# Side-chain replacements in a nanobody against a Vagococcus cysteine desulfurase

## The starting interface

The target was a cysteine desulfurase from Vagococcus, possibly a single domain of it, and the binder was a 120-residue nanobody. All structures and outcomes here were computed, and no affinity was measured.

Target: MAFEQATSVLGSPVQYKMSPQAKRYTFKDLGFSETKQGNLQFDRALDMTVSKTGPRFKITVAKDLQTLKMGVTTPNGLKQINIYEKEEHAELRQNLEYMLNEMVSRGCFEVIS

Starting design: QVQLVESGGGLVQAGGSLRLSCAASGSISYILLMGWYRQAPGKQREVVATSVSSFITTYADSVKGRFTISRDNDKNTVDLQMNNLKPEDTADYYCRAFVSSYGSKAEDYWGQGTQVTVSS

Co-folded model of the target and the binder:
């Protein structure tokens, strides 16, 4: 995955971009961590458990808050998972939407559809 | 499996109002996106307004302040209130829904369209 000005989760029709109103402290309140390079990273189990074996929702925001990358991956991060292609992922899709809606509501991202 | 039924189009004079309605029916557990798109003769289909997860909305610049999208997740409906209509709003209006159903993949559905004509 590469940093983009607008991106979406594989299989989703909804694209997201950085909000011009985004603030670093809001990302930290939402559970992002800062890297040595100054980027912001988010990583959560998509099944909303403490399990380490299921799909993970990951976001990286560049330190200048102008670009981002996001995706649902295997636990080791090596493969993207399309959670829109199989019936068994219906609850995961709802969980993804819940987290993204909170980030939009807090002014971190904006939707482009 | 899922059907979108649109209503509310018609002929209206400039400055008037119309309300479009779209109902989704069938095997639905979750609708990620519902929205309204339009296509005028000789032009490409364009987004008018969308609702993502019931409280996040987007609007085309040309309709901001005049059109209001509203969504009812209990009824699986999306409405478009169109006020202060202008001749340039004349188009076929299409409902779209990206639907996740328990036991199936997520898919896009489109309505058949409803014509809006705004006379000057």
């Amino acid at each position: 995955m590469a940093f983009e000005q607008a991106t979406s989760v594989l299989g989703s029709p909804v694209q997201y971009k950085m909000s011009p109103q985004a603030k670093r402290y809001t990302f930290k309140d939402l559970g992002f961590s800062e890297t040595k390079q100054g980027n912001l990273q988010f990583d959560r189990a998509l099944d909303m458990t403490v399990s380490k074996t299921g799909p993970r929702f990951k976001i990286t925001v560049a330190k200048d808050l102008q670009t981002l990358k996001m995706g649902v991956t295997t636990p080791n991060g090596l493969k993207q998972i399309n959670i829109y292609e199989k019936e068994e992922h219906a609850e995961l899709r709802q969980n993804l939407e819940y987290m993204l809606n909170e980030m939009v509501s807090r002014g971190c991202f904006e939707v482009i559809s | 499996q899922v059907q979108l039924v649109e209503s509310g189009g018609g002929l209206v004079q400039a400055g008037g109002s119309l309300r479009l309605s779209c109902a989704a029916s069938g095997s639905i557990s979750y609708i990620l996106l519902m929205g309204w798109y339009r296509q005028a003769p000789g032009k490409q289909r364009e987004v008018v307004a969308t609702s993502v997860s019931s409280f996040i909305t987007t609007y085309a610049d040309s309709v901001k302040g005049r059109f209001t999208i509203s969504r009812d997740n209990d009824k699986n409906t999306v409405d478009l209130q169109m006020n202060n209509l202008k001749p340039e709003d004349t188009a076929d209006y299409y409902c779209r829904a990206f639907v996740s159903s328990y036991g199936s993949k997520a898919e896009d559905y489109w309505g058949q369209g409803t014509q809006v004509t705004v006379s000057s």

Residues are numbered sequentially along each chain, without an antibody numbering scheme. In CDR1, Y30 lay against target Q94 and E97, and L32 against target P13, V14 and E97. In CDR2, T50 hydrogen-bonded to target S113, and S53 to the helical target residues E97 and N101. Binder V52, F55, I56 and T58 covered target V14, N101, V104, S105 and V111. CDR3 reached target P13, Y84, E85 and R93.

Each candidate was made from, and compared with, the working design, meaning the best one so far. Replacements always refer to the binder.

## Contacts around target V14 and R93

With S104G in CDR3, predicted binding was essentially unchanged. The backbone hydrogen bond from position 104 to target R93 disappeared, while binder G103 gained one to target E87. The exchange may have been roughly even, and the starting design was retained.

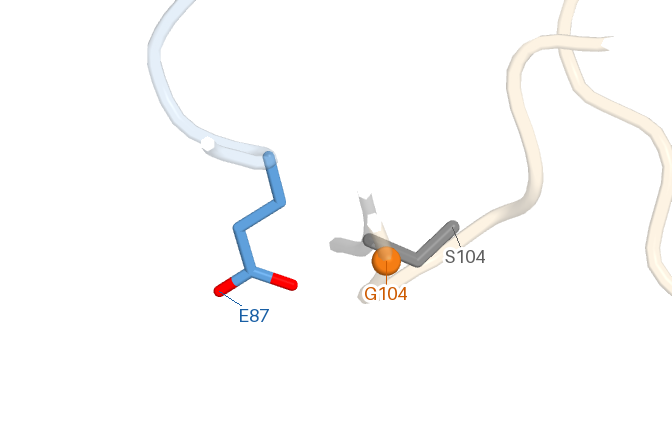
S104G near target E87, with the old side chain gray, the new one orange and target residues blue, as in all close-ups. The close-ups each come from a single predicted structure, whose polar contacts are dashed; only those that persist from model to model count as bonds in the text.

L32T+T58R+S100W was predicted to destabilize the complex severely. No reliable pose remained. The replacements shortened the side chain on target P13, V14 and E97, put a charge at target V111, and exchanged a hydrogen-bond partner of target R93 for a bulky ring. Their effects could not be separated.

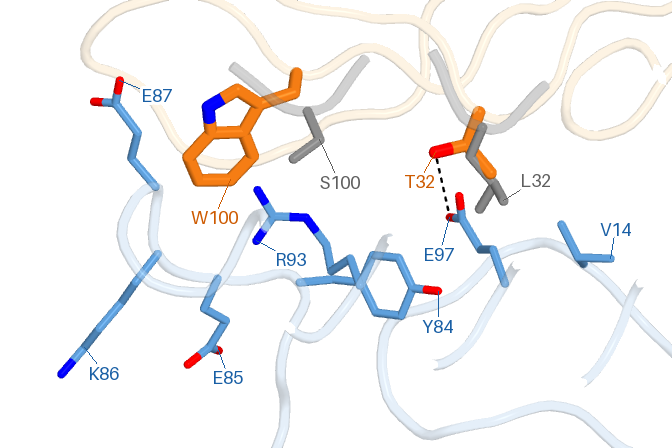
S100W and L32T with target V14, Y84, R93, E97 and nearby residues.

V52I in CDR2 was inferior by the score. Valine had rested on target V14, and the variant could not be placed with confidence. One extra carbon may have been too much for a close-fitting site.

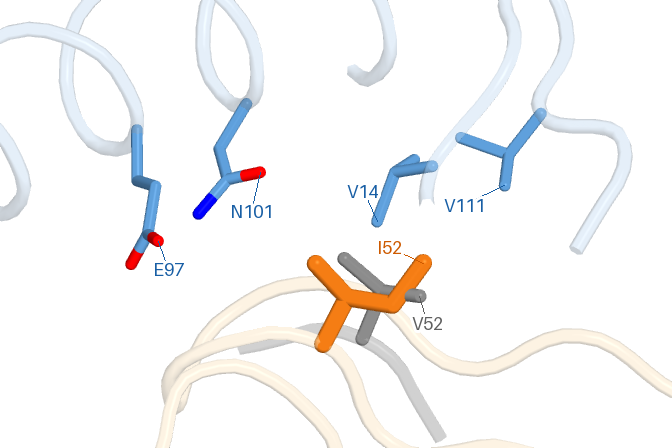
V52I with target V14, E97, N101 and V111.

F98K in CDR3 was predicted to diminish binding sharply. Phenylalanine had lain against target P13 and Y84, and lysine gave no dependable pose. A flexible, charged chain was probably a poor substitute for a flat ring against proline and tyrosine.

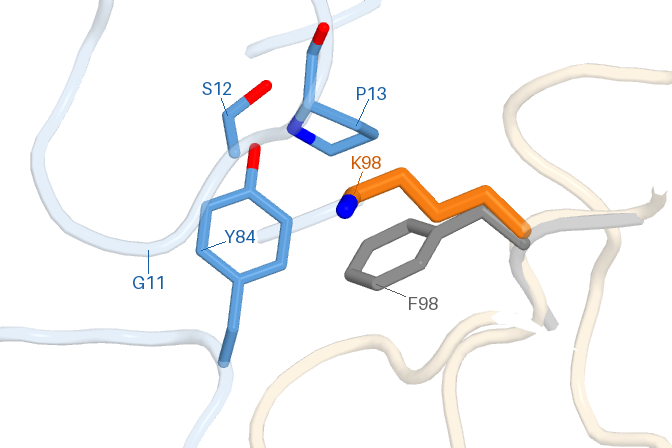
F98K, overlaid on the earlier pose, with target G11, S12, P13 and Y84.

Predicted binding was greatly reduced by S100Y. The CDR3 serine had hydrogen-bonded to target R93. Tyrosine also carries a hydroxyl but holds it much farther out on a large ring, which may explain why the binding mode became uncertain.

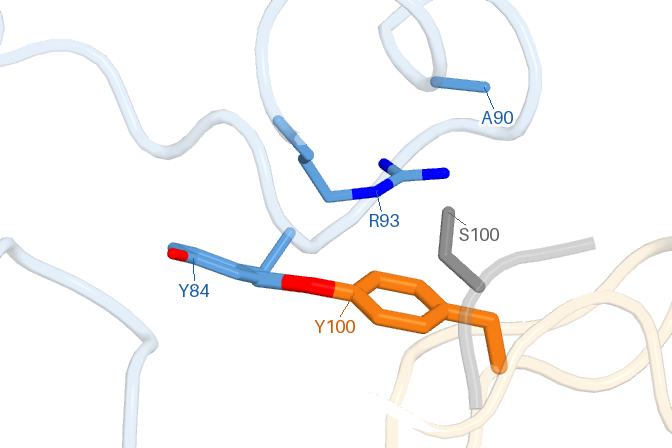
S100Y with target Y84, A90 and R93.

## CDR3 along target Y84 to E87, and the neighboring loops

T58V+Y102R+S104G was predicted to improve binding and became the working design. V58 kept threonine's contact with target V111, now with a wholly nonpolar side chain. Y102 had grazed target A90, whereas R102 lightly touched target E87, an opposite charge. G104 formed a backbone-to-backbone hydrogen bond with that glutamate in place of the bond to target R93. S104G alone had been neutral, so the gain seemed to need at least one of the other replacements.

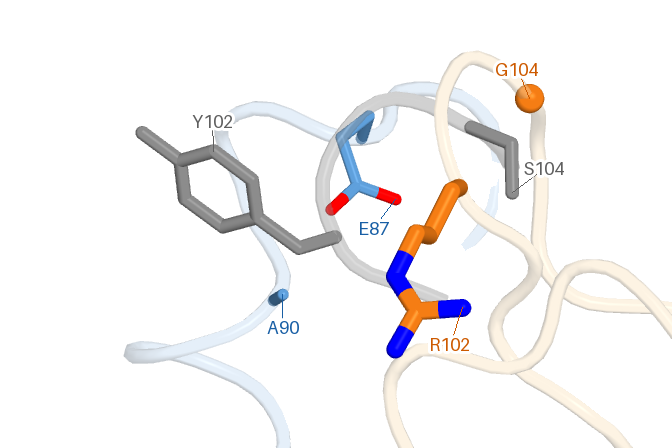
S104G and Y102R with target E87 and A90.

L33E in CDR1 was predicted to impair binding severely. Leucine had only brushed target P13, V14 and S113, yet no credible pose survived. Those slight contacts did not explain the loss, though leucine may have supported the binder's own loops.

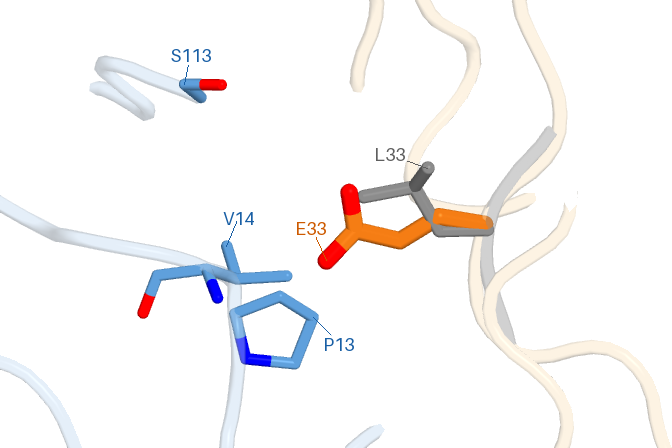
L33E, overlaid on the earlier pose, with target P13, V14 and S113.

A106K was far inferior by the score. This CDR3 alanine had sat against target Y84 and R93, its backbone hydrogen-bonded to that of Y84. Lysine yielded no reliable pose, plausibly because it brought length and positive charge into a confined spot beside an arginine.

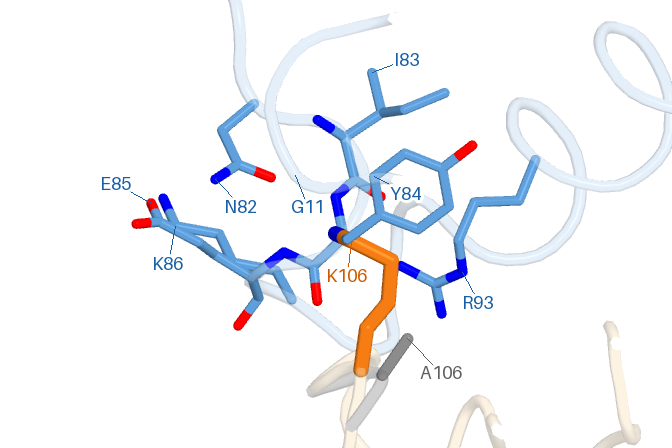
A106K, overlaid on the earlier pose, with target Y84, R93 and surrounding residues.

For S100F, predicted binding was reduced. The ring settled against target Y84 and R93, but the serine's hydrogen bond to R93 was lost, as was the contact of binder Y30 with target Q94. The new packing apparently did not repay the disturbance.

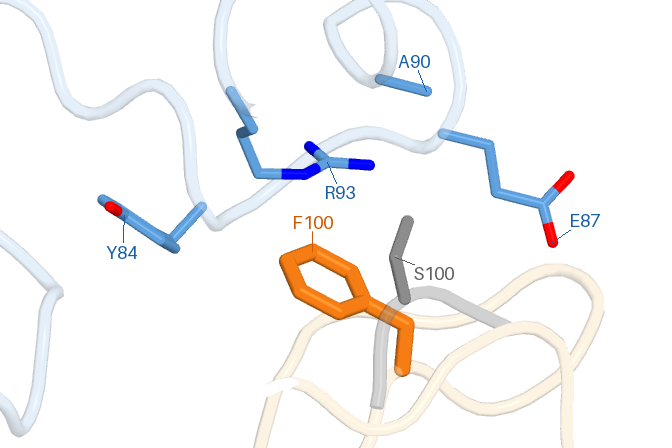
S100F with target Y84, E87, A90 and R93.

S101F+G103R+G104V was predicted to destabilize the complex greatly. Binder S101 had made no steady contact, G103 had skimmed target E87, and G104 had bonded to its backbone. No pose could be trusted afterward. Removing both glycines may have denied CDR3 the turn it needed.

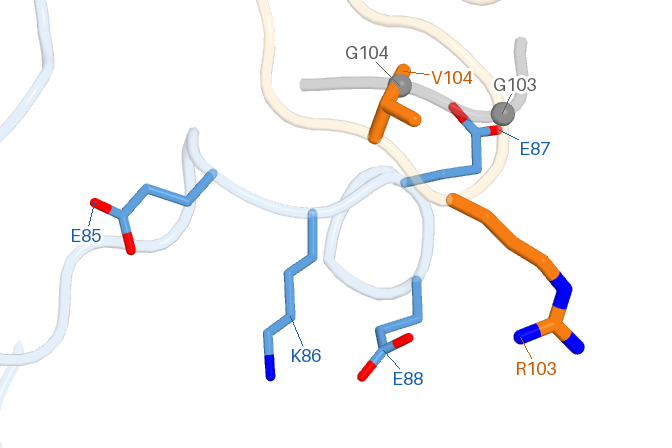
G104V and G103R, overlaid on the earlier pose, with target E85, K86, E87 and E88.

Predicted binding was also much reduced with S29K+S53E+G104L, which left the pose unresolved. Binder S29 had no lasting contact, but S53 had hydrogen-bonded to target N101 and G104 to target E87. A glutamate near target E97 or a less flexible CDR3 could each have contributed.

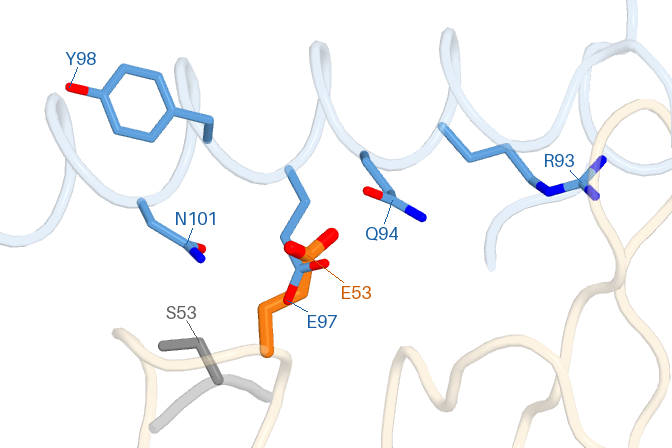
S53E, overlaid on the earlier pose, with target R93, Q94, E97, Y98 and N101.

## Target E97 and the surrounding packing sites

Y30R+S54G+A106S+E107R was predicted to boost binding, and all four replacements entered the working design. Y30 had lain against target Q94 and E97, hydrogen-bonding to the latter, and R30 instead formed a salt bridge with E97. S106 preserved the backbone bond and packing with target Y84 but no longer packed against target R93, and binder S100 lost its hydrogen bond to R93. Positions 54 and 107 had no steady contacts before or after. The salt bridge was a plausible source of the gain, but it was not tested alone.

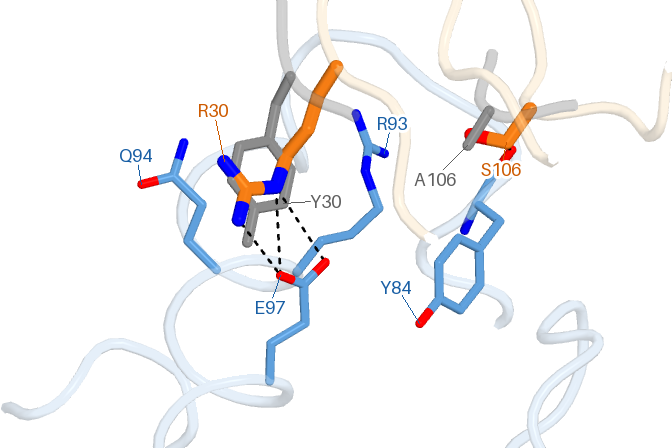
Y30R and A106S with target Y84, R93, Q94 and E97.

T50N+I56T+F98I was predicted to diminish binding greatly. It altered the hydrogen-bond partner of target S113, made the side chain on target N101, V104 and V111 smaller and more polar, and removed the ring at target P13 and Y84. Any of these could have accounted for the lack of a reliable pose.

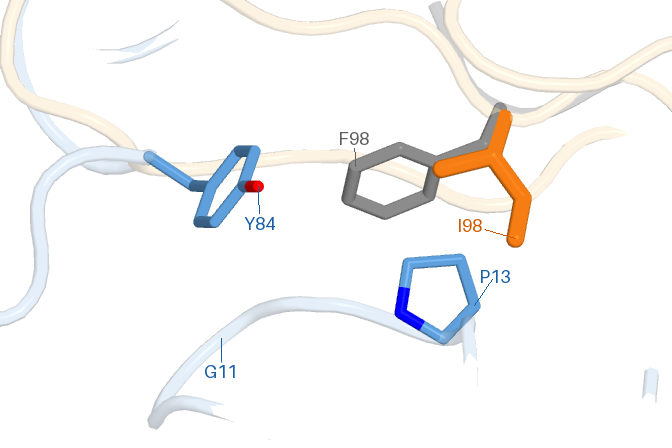
F98I, overlaid on the earlier pose, with target G11, P13 and Y84.

By the score, I56F+F98V+S106F was far inferior. Rings replaced the isoleucine on target V104 and V111 and the small serine against target Y84, while position 98 lost its ring. The complex could not be modelled confidently, suggesting that hydrophobicity did not compensate for altered shapes.

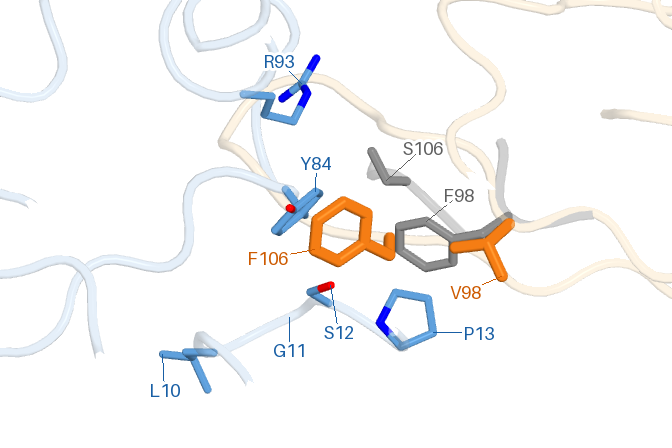
S106F and F98V, overlaid on the earlier pose, with target P13, Y84, R93 and nearby residues.

R30S+F98W+S100H+R102L was predicted to impair binding heavily. It removed the arginine paired with target E97, enlarged the ring at target P13 and Y84, and changed two residues in slight contact with target R93 and E87. No dependable pose emerged, and tryptophan's own effect remained unknown.

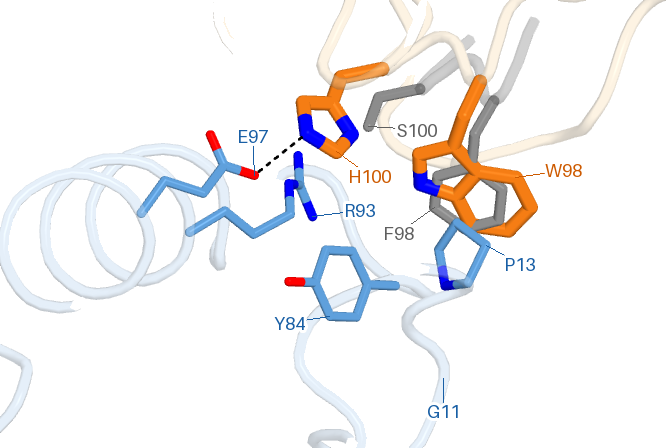
F98W and S100H with target G11, P13, Y84, R93 and E97.

With R30K+L33R+G104A+S106T, predicted binding was sharply reduced. Lysine kept the charge that had paired with target E97, but L33R added one near target V14 and S113. The other replacements added bulk beside target E87 and Y84. The pose became uncertain, and no single replacement could be blamed.

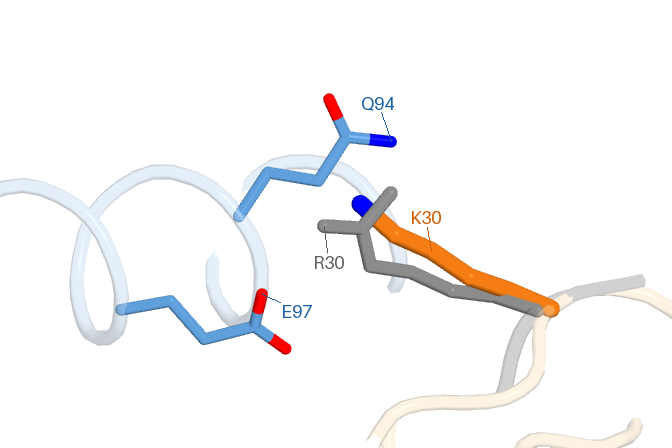
R30K, overlaid on the earlier pose, with target Q94 and E97.

## Aromatic side chains in CDR2 and CDR3

F55I in CDR2 was predicted to stabilize the complex and was carried into the working design. Phenylalanine had lain against target N101 and S105, whereas isoleucine only grazed N101. The contacts did not explain the gain, although a large ring may have suited this polar surface poorly.

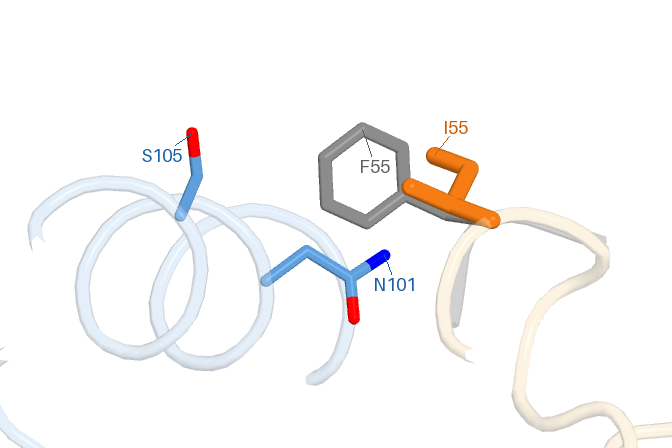
F55I with target N101 and S105.

F98L was predicted to diminish binding severely. Leucine kept the site nonpolar but gave no reliable pose. Together with F98K, this suggested that target P13 and Y84 favored the size and flat face of phenylalanine over a merely hydrophobic chain.

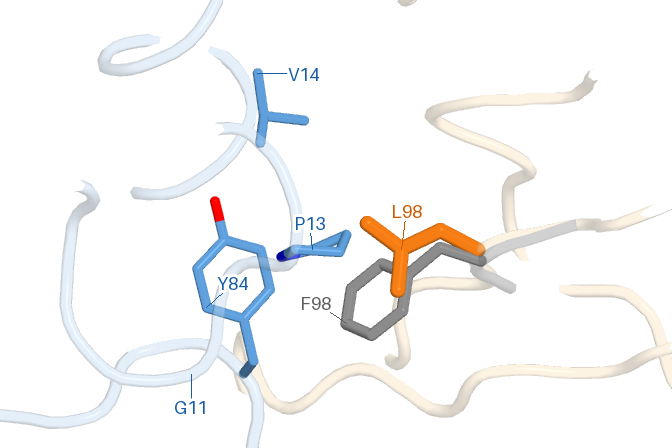
F98L, overlaid on the earlier pose, with target G11, P13, V14 and Y84.

## The complete interface

The best design carried Y30R+S54G+F55I+T58V+Y102R+S104G+A106S+E107R. It was far superior to the start by the score, although its modelled interface was only moderately confident.

Final design: QVQLVESGGGLVQAGGSLRLSCAASGSISRILLMGWYRQAPGKQREVVATSVSGIITVYADSVKGRFTISRDNDKNTVDLQMNNLKPEDTADYYCRAFVSSRGGKSRDYWGQGTQVTVSS

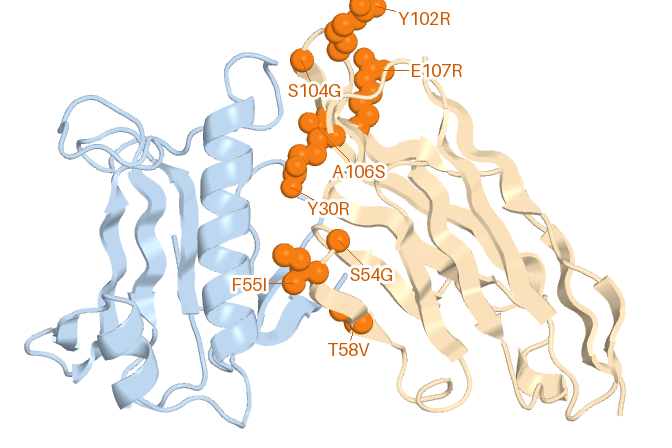
The final complex, with the target pale blue, the binder pale orange and side chains that differ from the start as orange spheres.

## What the target wanted from a binder

The predictions favored phenylalanine at binder position 98 against target P13 and Y84; every candidate that replaced it fared far worse. Aliphatic side chains carried the other main packing: binder L32 and V52 on target V14, I56 on target V104 and V111, and V58 on target V111.

The favored polar contacts were binder R30 with target E97, T50 with target S113, and S53 with target N101. CDR3 bonded through its backbone, from G103 to target E87 and from S106 to target Y84, while K105 rested on target E85. Small residues appeared to suit binder positions 100, 103, 104 and 106. Hydrogen bonds to target R93 proved dispensable in the models.

The predictions argued against aromatic rings at binder position 100, lysine at 106, glutamate at 33, and even the step from valine to isoleucine at 52. Added contact was no guarantee of better predicted binding: phenylalanine gained packing at position 100 and scored worse, while isoleucine gave up packing at 55 and scored better.